Interviewer: The starting design is an antibody Fv against the FDX-ACB domain of the phenylalanine--tRNA ligase beta subunit from Mycobacterium bovis.

Target: SPYPAVFQDVSLVVAADIPAQAVADAVRAGAGDLLEDIALFDVFTGPQIGEHRKSLTFALRFRAPDRTLTEDDASAARDAAVQSAAERVGAVLR

Starting design: VH: QVQLVQSGAEVKKPGASVKVSCKAFGYTFTDYTIHWVRQAPGQGLEWVGWISPEYGLTNYAQKFQGRVTMTRDTSISTAYMELSRLRSDDTAVYYCARGLLALGSRPIWGQGTMVTVSS VL: DIQMTQSPSSVSASVGDRVTIACRASESIINKLNWYQQRPGKAPQLLIYAASSLESGVPSRFSGSGSGTDFTLTINSLQPEDFATYYCQQLYDYPLTFGGGTKLEIK

A model of the two together, with the target as the first chain:
């Protein structure tokens, strides 16, 4: 695609025993076709996250094949991804 | 049409166990967590926990840890909640629900299952 | 755990009245709050999500407001079918917690 990408990060808290791939799959399912790539780049544990929980931070790259995305388009896709993660694996946005 | 249908009322003695079922219709069962919430007669709502049907992963409220087991059978789109070592204060209507954590997503509730624990 | 304190626990009002129900969170939940109506013998039904957004099909006489820790459900021009119990629920963090409920009785 010749159109520019839009990048956003999202941090999700999940139970420690939920695989990072399960969270990534839920994010991809919710974000839909505009999500070109997803990468986990930070995993955090500690008292501030809570016992038996972890924070996963994903970098999201959005691109349309046929137009330039607005920031509103990307934010809507990111919000749908967060909703999917909440619904599928019980993630909370932090 | 999206729907959750639960098993029928149960009467149990203290010390017994109960297993309530929740069958999903009209959507892809594995795409959504199933939450369980109970309501004692004349009382408010209390979250018990959830299960991810895709992965079989669970998250239980601390109060129920050690007494509750949530499972599912994806071949029949059914979630289960089993509560063991029942006491009289476990008497409640038990609901299954989808969508309790996602903003902007309409929650779907089962009809509720009355569990009565009496000696 | 995030404690949700709801007041009043019950209210009697007449058809046509304006009723206000309060819900307070023990820590900020931003706008992660739902309001439910529960009729006797039925499962709860969503009225308001994200503190102030009206769910599809819910009459416009219902409204929600607030953010952070203090939230309000308002029913303008009370109707006979509004006889029910109302609950707030936070969805900011686990365990998910509900207010104690407000029983609305029609005089």
């Amino acid at each position: 695609s010749p159109y520019p990408a839009v990048f956003q990060d999202v941090s999700l808290v999940v139970a420690a025993d939920i695989p990072a791939q399960a969270v990534a799959d839920a994010v991809r399912a919710g974000a839909g076709d505009l999500l070109e790539d997803i990468a986990l780049f930070d995993v955090f544990t500690g008292p501030q996250i809570g016992e038996h929980r972890k924070s996963l931070t994903f970098a999201l790259r959005f691109r349309a094949p046929d137009r330039t995305l607005t920031e509103d388009d990307a934010s809507a896709a990111r919000d749908a991804a967060v909703q999917s993660a909440a619904e599928r694996v019980g993630a909370v946005l932090r | 049409q999206v729907q959750l249908v639960q098993s029928g009322a149960e009467v149990k003695k203290p010390g017994a166990s109960v297993k309530v079922s929740c069958k999903a219709f009209g959507y892809t069962f594995t795409d959504y967590t199933i939450h369980w919430v109970r309501q004692a007669p004349g009382q408010g709502l209390e979250w018990v926990g959830w299960i991810s049907p895709e992965y079989g992963l669970t998250n239980y409220a601390q109060k129920f840890q050690g007494r509750v087991t949530m499972t599912r059978d994806t071949s029949i789109s059914t979630a289960y909640m089993e509560l063991s070592r029942l006491r009289s204060d476990d008497t409640a209507v038990y609901y299954c629900a989808r969508g309790l954590l996602a903003l902007g997503s309409r929650p779907i509730w089962g009809q509720g299952t009355m569990v009565t624990v009496s000696s | 755990d995030i404690q949700m304190t709801q007041s009043p626990s019950s209210v009697s009002a007449s058809v046509g009245d304006r009723v206000t129900i309060a819900c307070r969170a023990s820590e900020s939940i931003i706008n992660k709050l739902n309001w439910y109506q529960q009729r006797p013998g039925k499962a709860p039904q969503l009225l308001i999500y994200a503190a102030s957004s009206l769910e599809s099909g819910v009459p416009s006489r219902f409204s929600g407001s607030g953010s952070g820790t203090d939230f309000t459900l308002t029913i303008n021009s009370l109707q006979p079918e509004d006889f029910a119990t109302y609950y707030c629920q936070q969805l900011y963090d686990y365990p998910l917690t509900f207010g104690g409920g407000t029983k609305l009785e029609i005089k």

How does it sit?

Designer: Every structure here, and every verdict on binding, is computed rather than measured. H: and L: mark the binder's heavy and light chains, target residues have no prefix, and numbering runs sequentially along each chain.

The heavy-chain loops surround the end of a target helix and the loop after it, from Q83 to V92, and also reach I18 and A22. The light chain's CDR-L3 meets G90 and the basic pair R53 and R94.

Interviewer: The first round is L:Y92R, replacing a CDR-L3 tyrosine that rests against R94. Does the variant gain or lose affinity?

Designer: Neither; predicted affinity is conserved, and the edit is not kept. The arginine only grazes V92, while L:D93 loses its salt bridge to R94 and L:Y94 its packing against G90. The tyrosine seems dispensable.

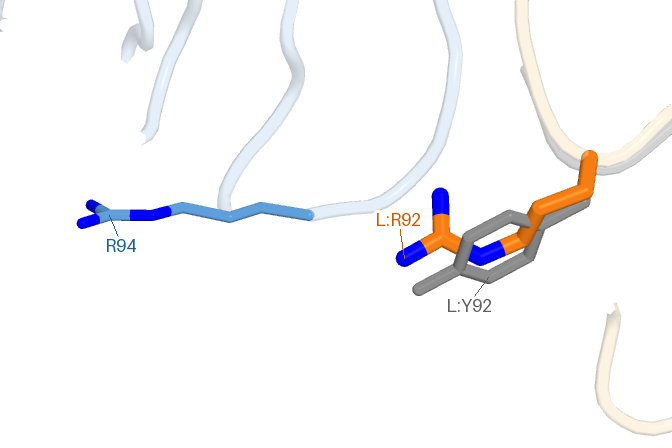
L:Y92R near R94, with the old side chain gray, the new one orange and target residues blue. Dashes in these pictures mark polar contacts in a single prediction; the text goes by what most predictions agree on, which may be fewer bonds.

Interviewer: H:L101V changes a CDR-H3 leucine lying against A86, G90 and V92. Is it predicted to strengthen or weaken binding?

Designer: To weaken it greatly, so leucine stays. The variant cannot be placed reliably on the target. Valine is shorter and branches nearer the backbone, so it may fail to reach across this patch.

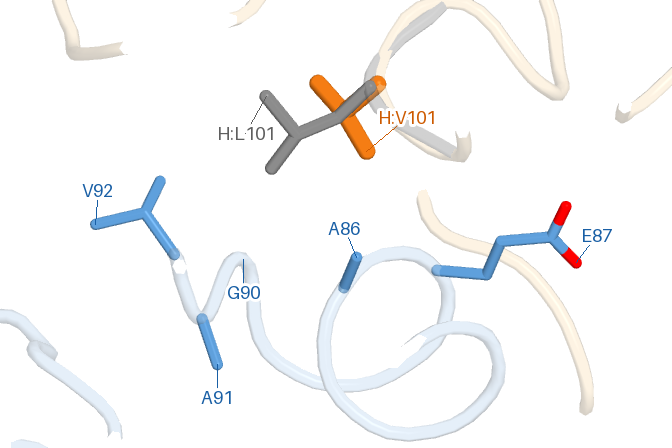
H:L101V with target residues A86, E87, G90, A91 and V92.

Interviewer: H:Y32G comes with H:A102N. The CDR-H1 tyrosine touches E87, and the CDR-H3 alanine touches Q83 and E87. Could the pair boost binding?

Designer: No, predicted binding falls sharply, and both are dropped. No dependable pose emerges. Glycine may loosen its loop, or asparagine may crowd the helix, but their effects cannot be separated.

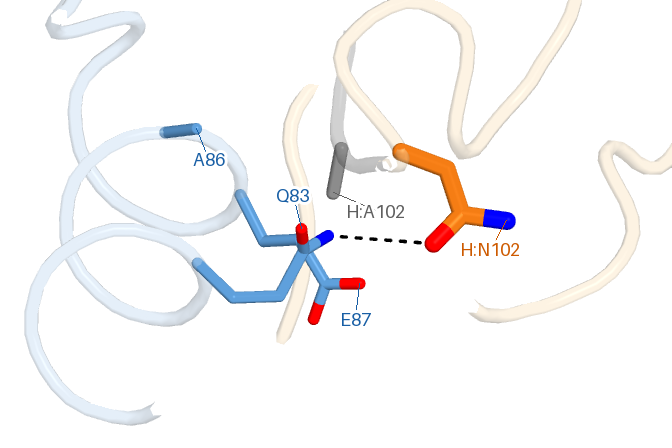
H:A102N beside target residues Q83, A86 and E87.

Interviewer: In CDR-H2, H:L57 contacts I18. Would you expect H:L57H to loosen the binder's hold?

Designer: No, the modelled hold is about unchanged, and leucine remains. Histidine touches A15, D17 and I18 and hydrogen-bonds to D17. Elsewhere, hydrogen bonds to Q83 and R94 appear while some contacts with R88 and V89 go, so gains and losses may cancel.

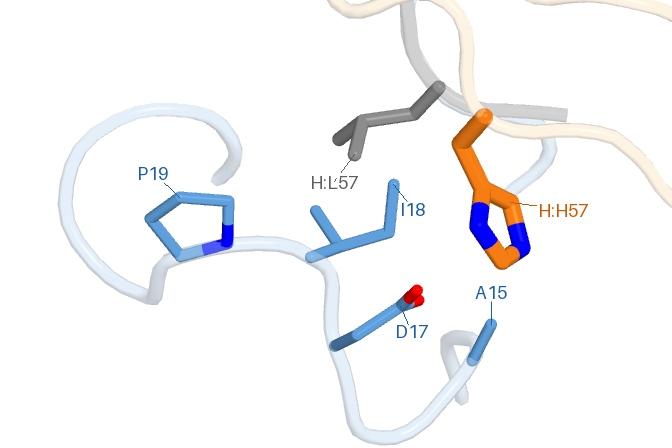
H:L57H among target residues A15, D17, I18 and P19.

Interviewer: H:T33, in CDR-H1, nestles against E87, R88 and V89, and both its backbone and its hydroxyl hydrogen-bond to the E87 backbone. After H:T33F, how well does the design bind?

Designer: Far less well, the prediction says, with no trustworthy pose, so the edit is discarded. A rigid aromatic ring is probably too bulky where the two backbones come so close.

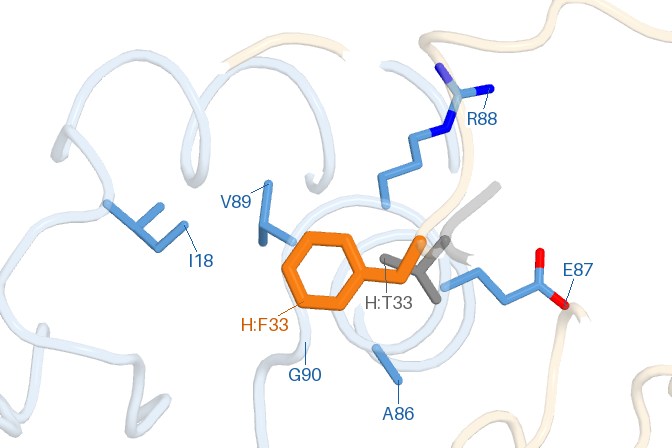
H:T33F with target residues I18 and A86 through G90.

Interviewer: Next are H:S52E and H:A102R. The CDR-H2 serine hydrogen-bonds to the R88 backbone, and the alanine sits against Q83 and E87. Is affinity gained or lost?

Designer: Much of the predicted affinity is lost, and neither edit survives. The binder's placement becomes uncertain. Both edits put long, charged side chains where small ones meet the helix, so either could be responsible.

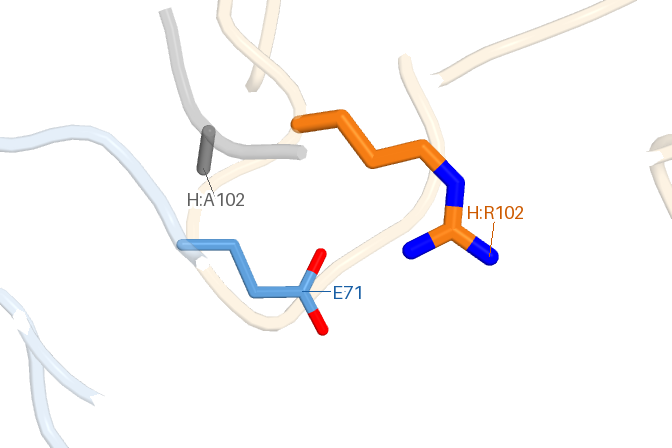
H:A102R and target residue E71, with the previous binder superimposed on the variant's pose.

Interviewer: H:Y32N and L:Y92W replace the tyrosines touching E87 and R94, respectively. Does that strengthen or weaken binding?

Designer: It is predicted to weaken it severely, so both are set aside. There is no reliable structure to explain why. Both variants that remove the ring at H:32 fare badly, which suggests it matters, though each carries another edit.

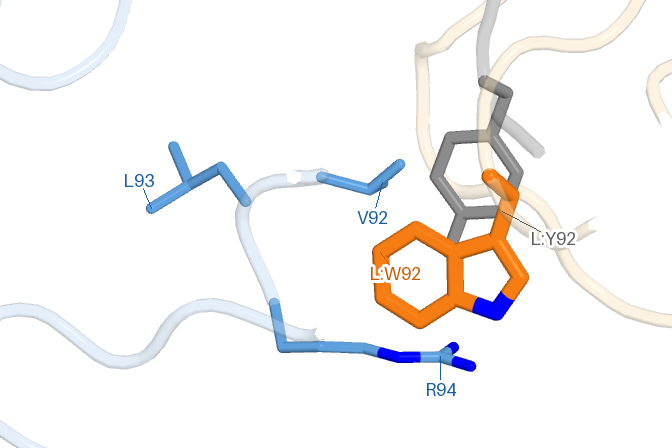
L:Y92W alongside target residues V92, L93 and R94.

Interviewer: H:D31, in CDR-H1, leans on R88 and forms a salt bridge with it. Could H:D31A boost binding?

Designer: No, computed binding stays level, and aspartate is retained. Alanine merely brushes E87 and R88. The bridge apparently adds little overall, as often happens when water competes for the charges.

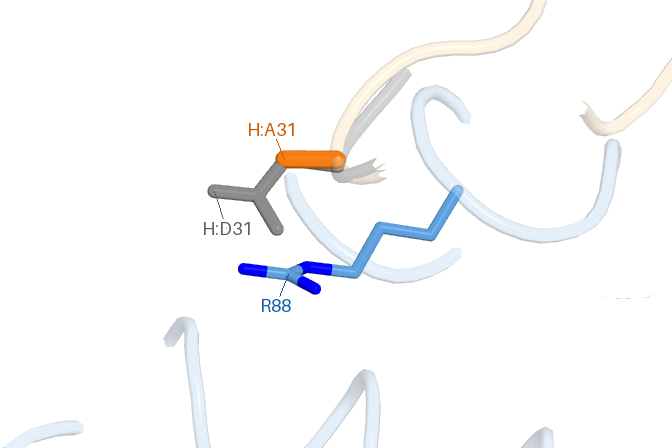
H:D31A next to target residue R88.

Interviewer: H:L103, in CDR-H3, hardly reaches Q83. Would H:L103Q loosen the hold?

Designer: No, the expected hold is much the same, and the edit is not adopted. The residue's backbone now hydrogen-bonds to Q83, but H:A102 and H:S105 lose contacts with E87. It looks like an even trade.

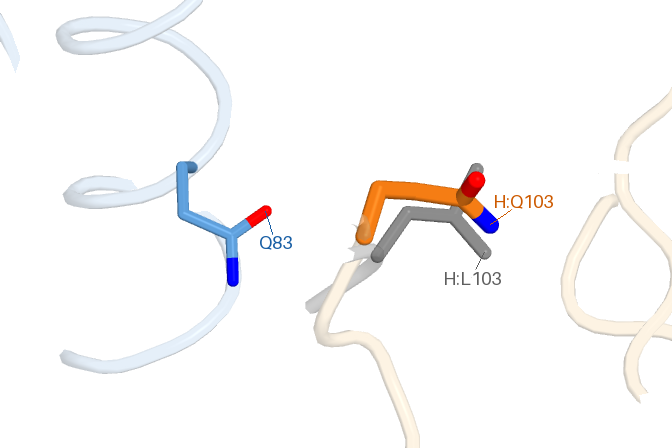
H:L103Q beside target residue Q83.

Interviewer: L:D93, in CDR-L3, forms salt bridges with R53 and R94. How does the design bind after L:D93G?

Designer: Much less well in the prediction, and without a credible pose. Glycine removes a charge facing the arginines and makes the loop more flexible, and either could hurt. The starting sequence is still the best design so far.

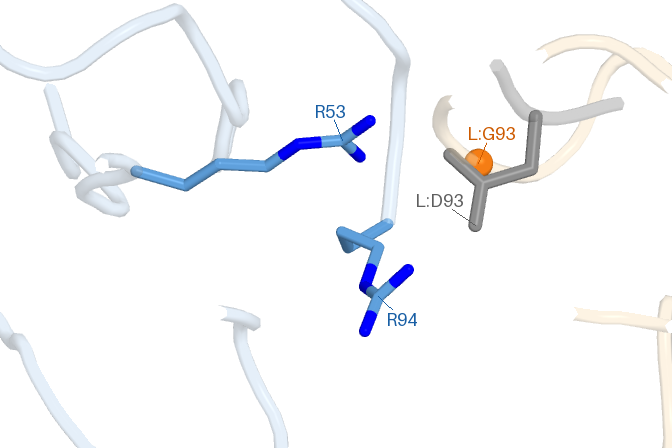
L:D93G with target residues R53 and R94.

Interviewer: L:Y92D puts an acid in place of the tyrosine against R94. Does this variant gain or lose affinity?

Designer: It gains predicted affinity and becomes the best design so far. The contacts don't explain it: aspartate only skims V92, and some contacts with R88 and G90 disappear elsewhere. Extra negative charge near R53 and R94 may help at a distance.

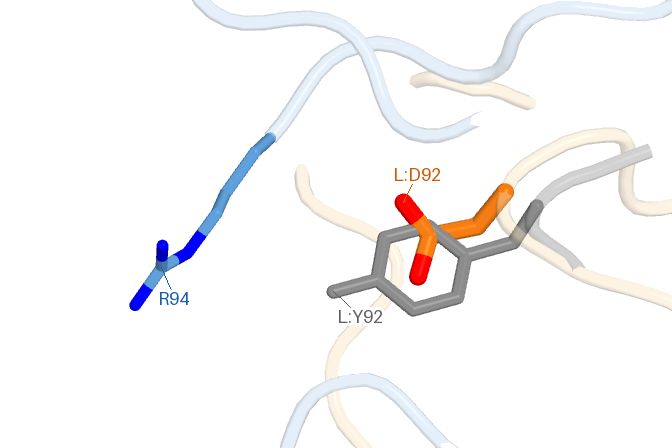
L:Y92D near target residue R94.

Interviewer: On that background, H:T33 still hydrogen-bonds to the E87 backbone through its own backbone and hydroxyl. Is H:T33L predicted to strengthen or weaken binding?

Designer: To strengthen it greatly, so it joins L:Y92D in the best design so far. Leucine gives up the hydroxyl's bond, keeps the one between backbones, and settles against R88 and V89. A flexible hydrophobic side chain plausibly fills a space that phenylalanine's ring cannot fit, although that edit came before L:Y92D.

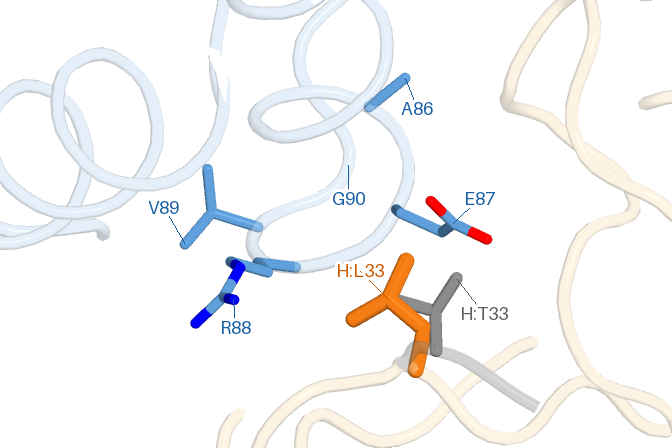
H:T33L with target residues A86 through G90.

Interviewer: H:L101I and H:G104S both alter CDR-H3. The leucine covers A86, G90 and V92, while the glycine scarcely meets Q83. Could they boost binding?

Designer: No, they probably reduce predicted binding, though with some doubt, and neither is kept. Serine hydrogen-bonds to Q83, while isoleucine holds A86 and V92 but misses G90. Among other shifts, L:Y94 loses its hydrogen bond to G90. As with valine, branching near the backbone may fit poorly, but the serine could also contribute.

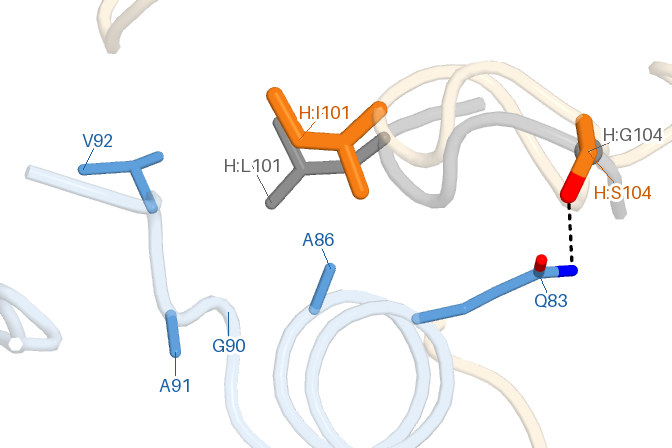
H:L101I and H:G104S with target residues Q83, A86, G90, A91 and V92.

Interviewer: In the best design so far, L:D92 now forms a salt bridge with R94. Would you expect L:D92R to loosen the hold?

Designer: Yes, the modelled hold loosens, so aspartate stays. Arginine hydrogen-bonds to the backbone of target L93 but cannot replace the bridge. Since arginine earlier matched tyrosine, this looks more like losing the acid's advantage than a special penalty for positive charge.

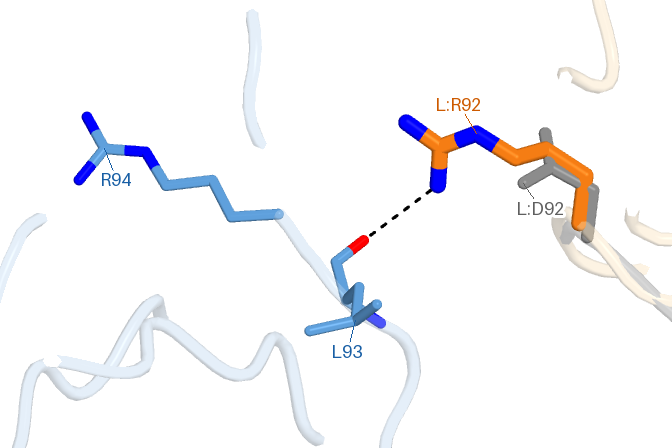
L:D92R beside target residues L93 and R94.

Interviewer: H:Y32H comes with H:S105Y. H:Y32 rests on E87, and the CDR-H3 serine touches Q83 and E87, hydrogen-bonding to the latter. How well does this variant bind?

Designer: Better than before, by prediction, and both edits are carried forward. Histidine stays against E87 and hydrogen-bonds to it, while the new tyrosine lies along Q83, S84 and E87 without the serine's bond. H:Y55 also reaches V89, and the H:L103 backbone bonds to Q83. Histidine may take over the polar role as tyrosine covers more helix, but neither can be credited alone.

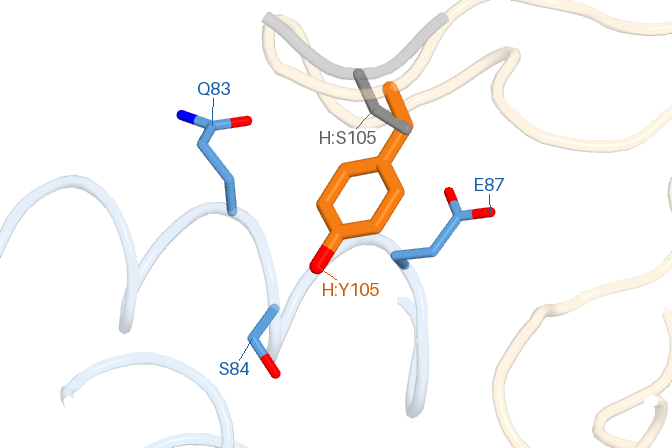
H:S105Y with target residues Q83, S84 and E87.

Interviewer: Which design comes out best overall?

Designer: The one carrying L:Y92D, H:T33L, H:Y32H and H:S105Y. It is predicted to bind far better than the start, with a confidently modelled interface.

Final design: VH: QVQLVQSGAEVKKPGASVKVSCKAFGYTFTDHLIHWVRQAPGQGLEWVGWISPEYGLTNYAQKFQGRVTMTRDTSISTAYMELSRLRSDDTAVYYCARGLLALGYRPIWGQGTMVTVSS VL: DIQMTQSPSSVSASVGDRVTIACRASESIINKLNWYQQRPGKAPQLLIYAASSLESGVPSRFSGSGSGTDFTLTINSLQPEDFATYYCQQLDDYPLTFGGGTKLEIK

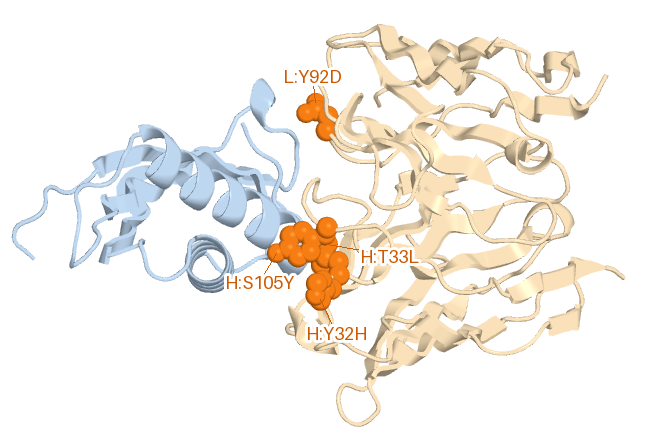
The whole final complex, with the target pale blue, the binder pale orange and side chains that differ from the start as orange spheres.

Interviewer: So what does this target want from a binder?

Designer: The predictions favor a close, largely hydrophobic fit around the helix end. Leucine at H:33 covers R88 and V89 while its backbone bonds to E87, and leucine at H:101 covers A86 and G90. Histidine at H:32 and tyrosine at H:105 are favored as a pair around E87. H:W50, H:Y55 and L:Y94 add aromatic contacts, though no round tests them.

Near R53 and R94, they favor aspartates at L:92 and L:93, although only the bridge from L:D93 to R53 appears in the final model. H:31, H:57 and H:103 tolerate the edits tried.

They argue against phenylalanine at H:33, glycine at L:93, and valine or perhaps isoleucine at H:101. Less certainly, because those edits come in pairs, they also discourage removing the ring at H:32 or enlarging the small side chains at H:52 and H:102.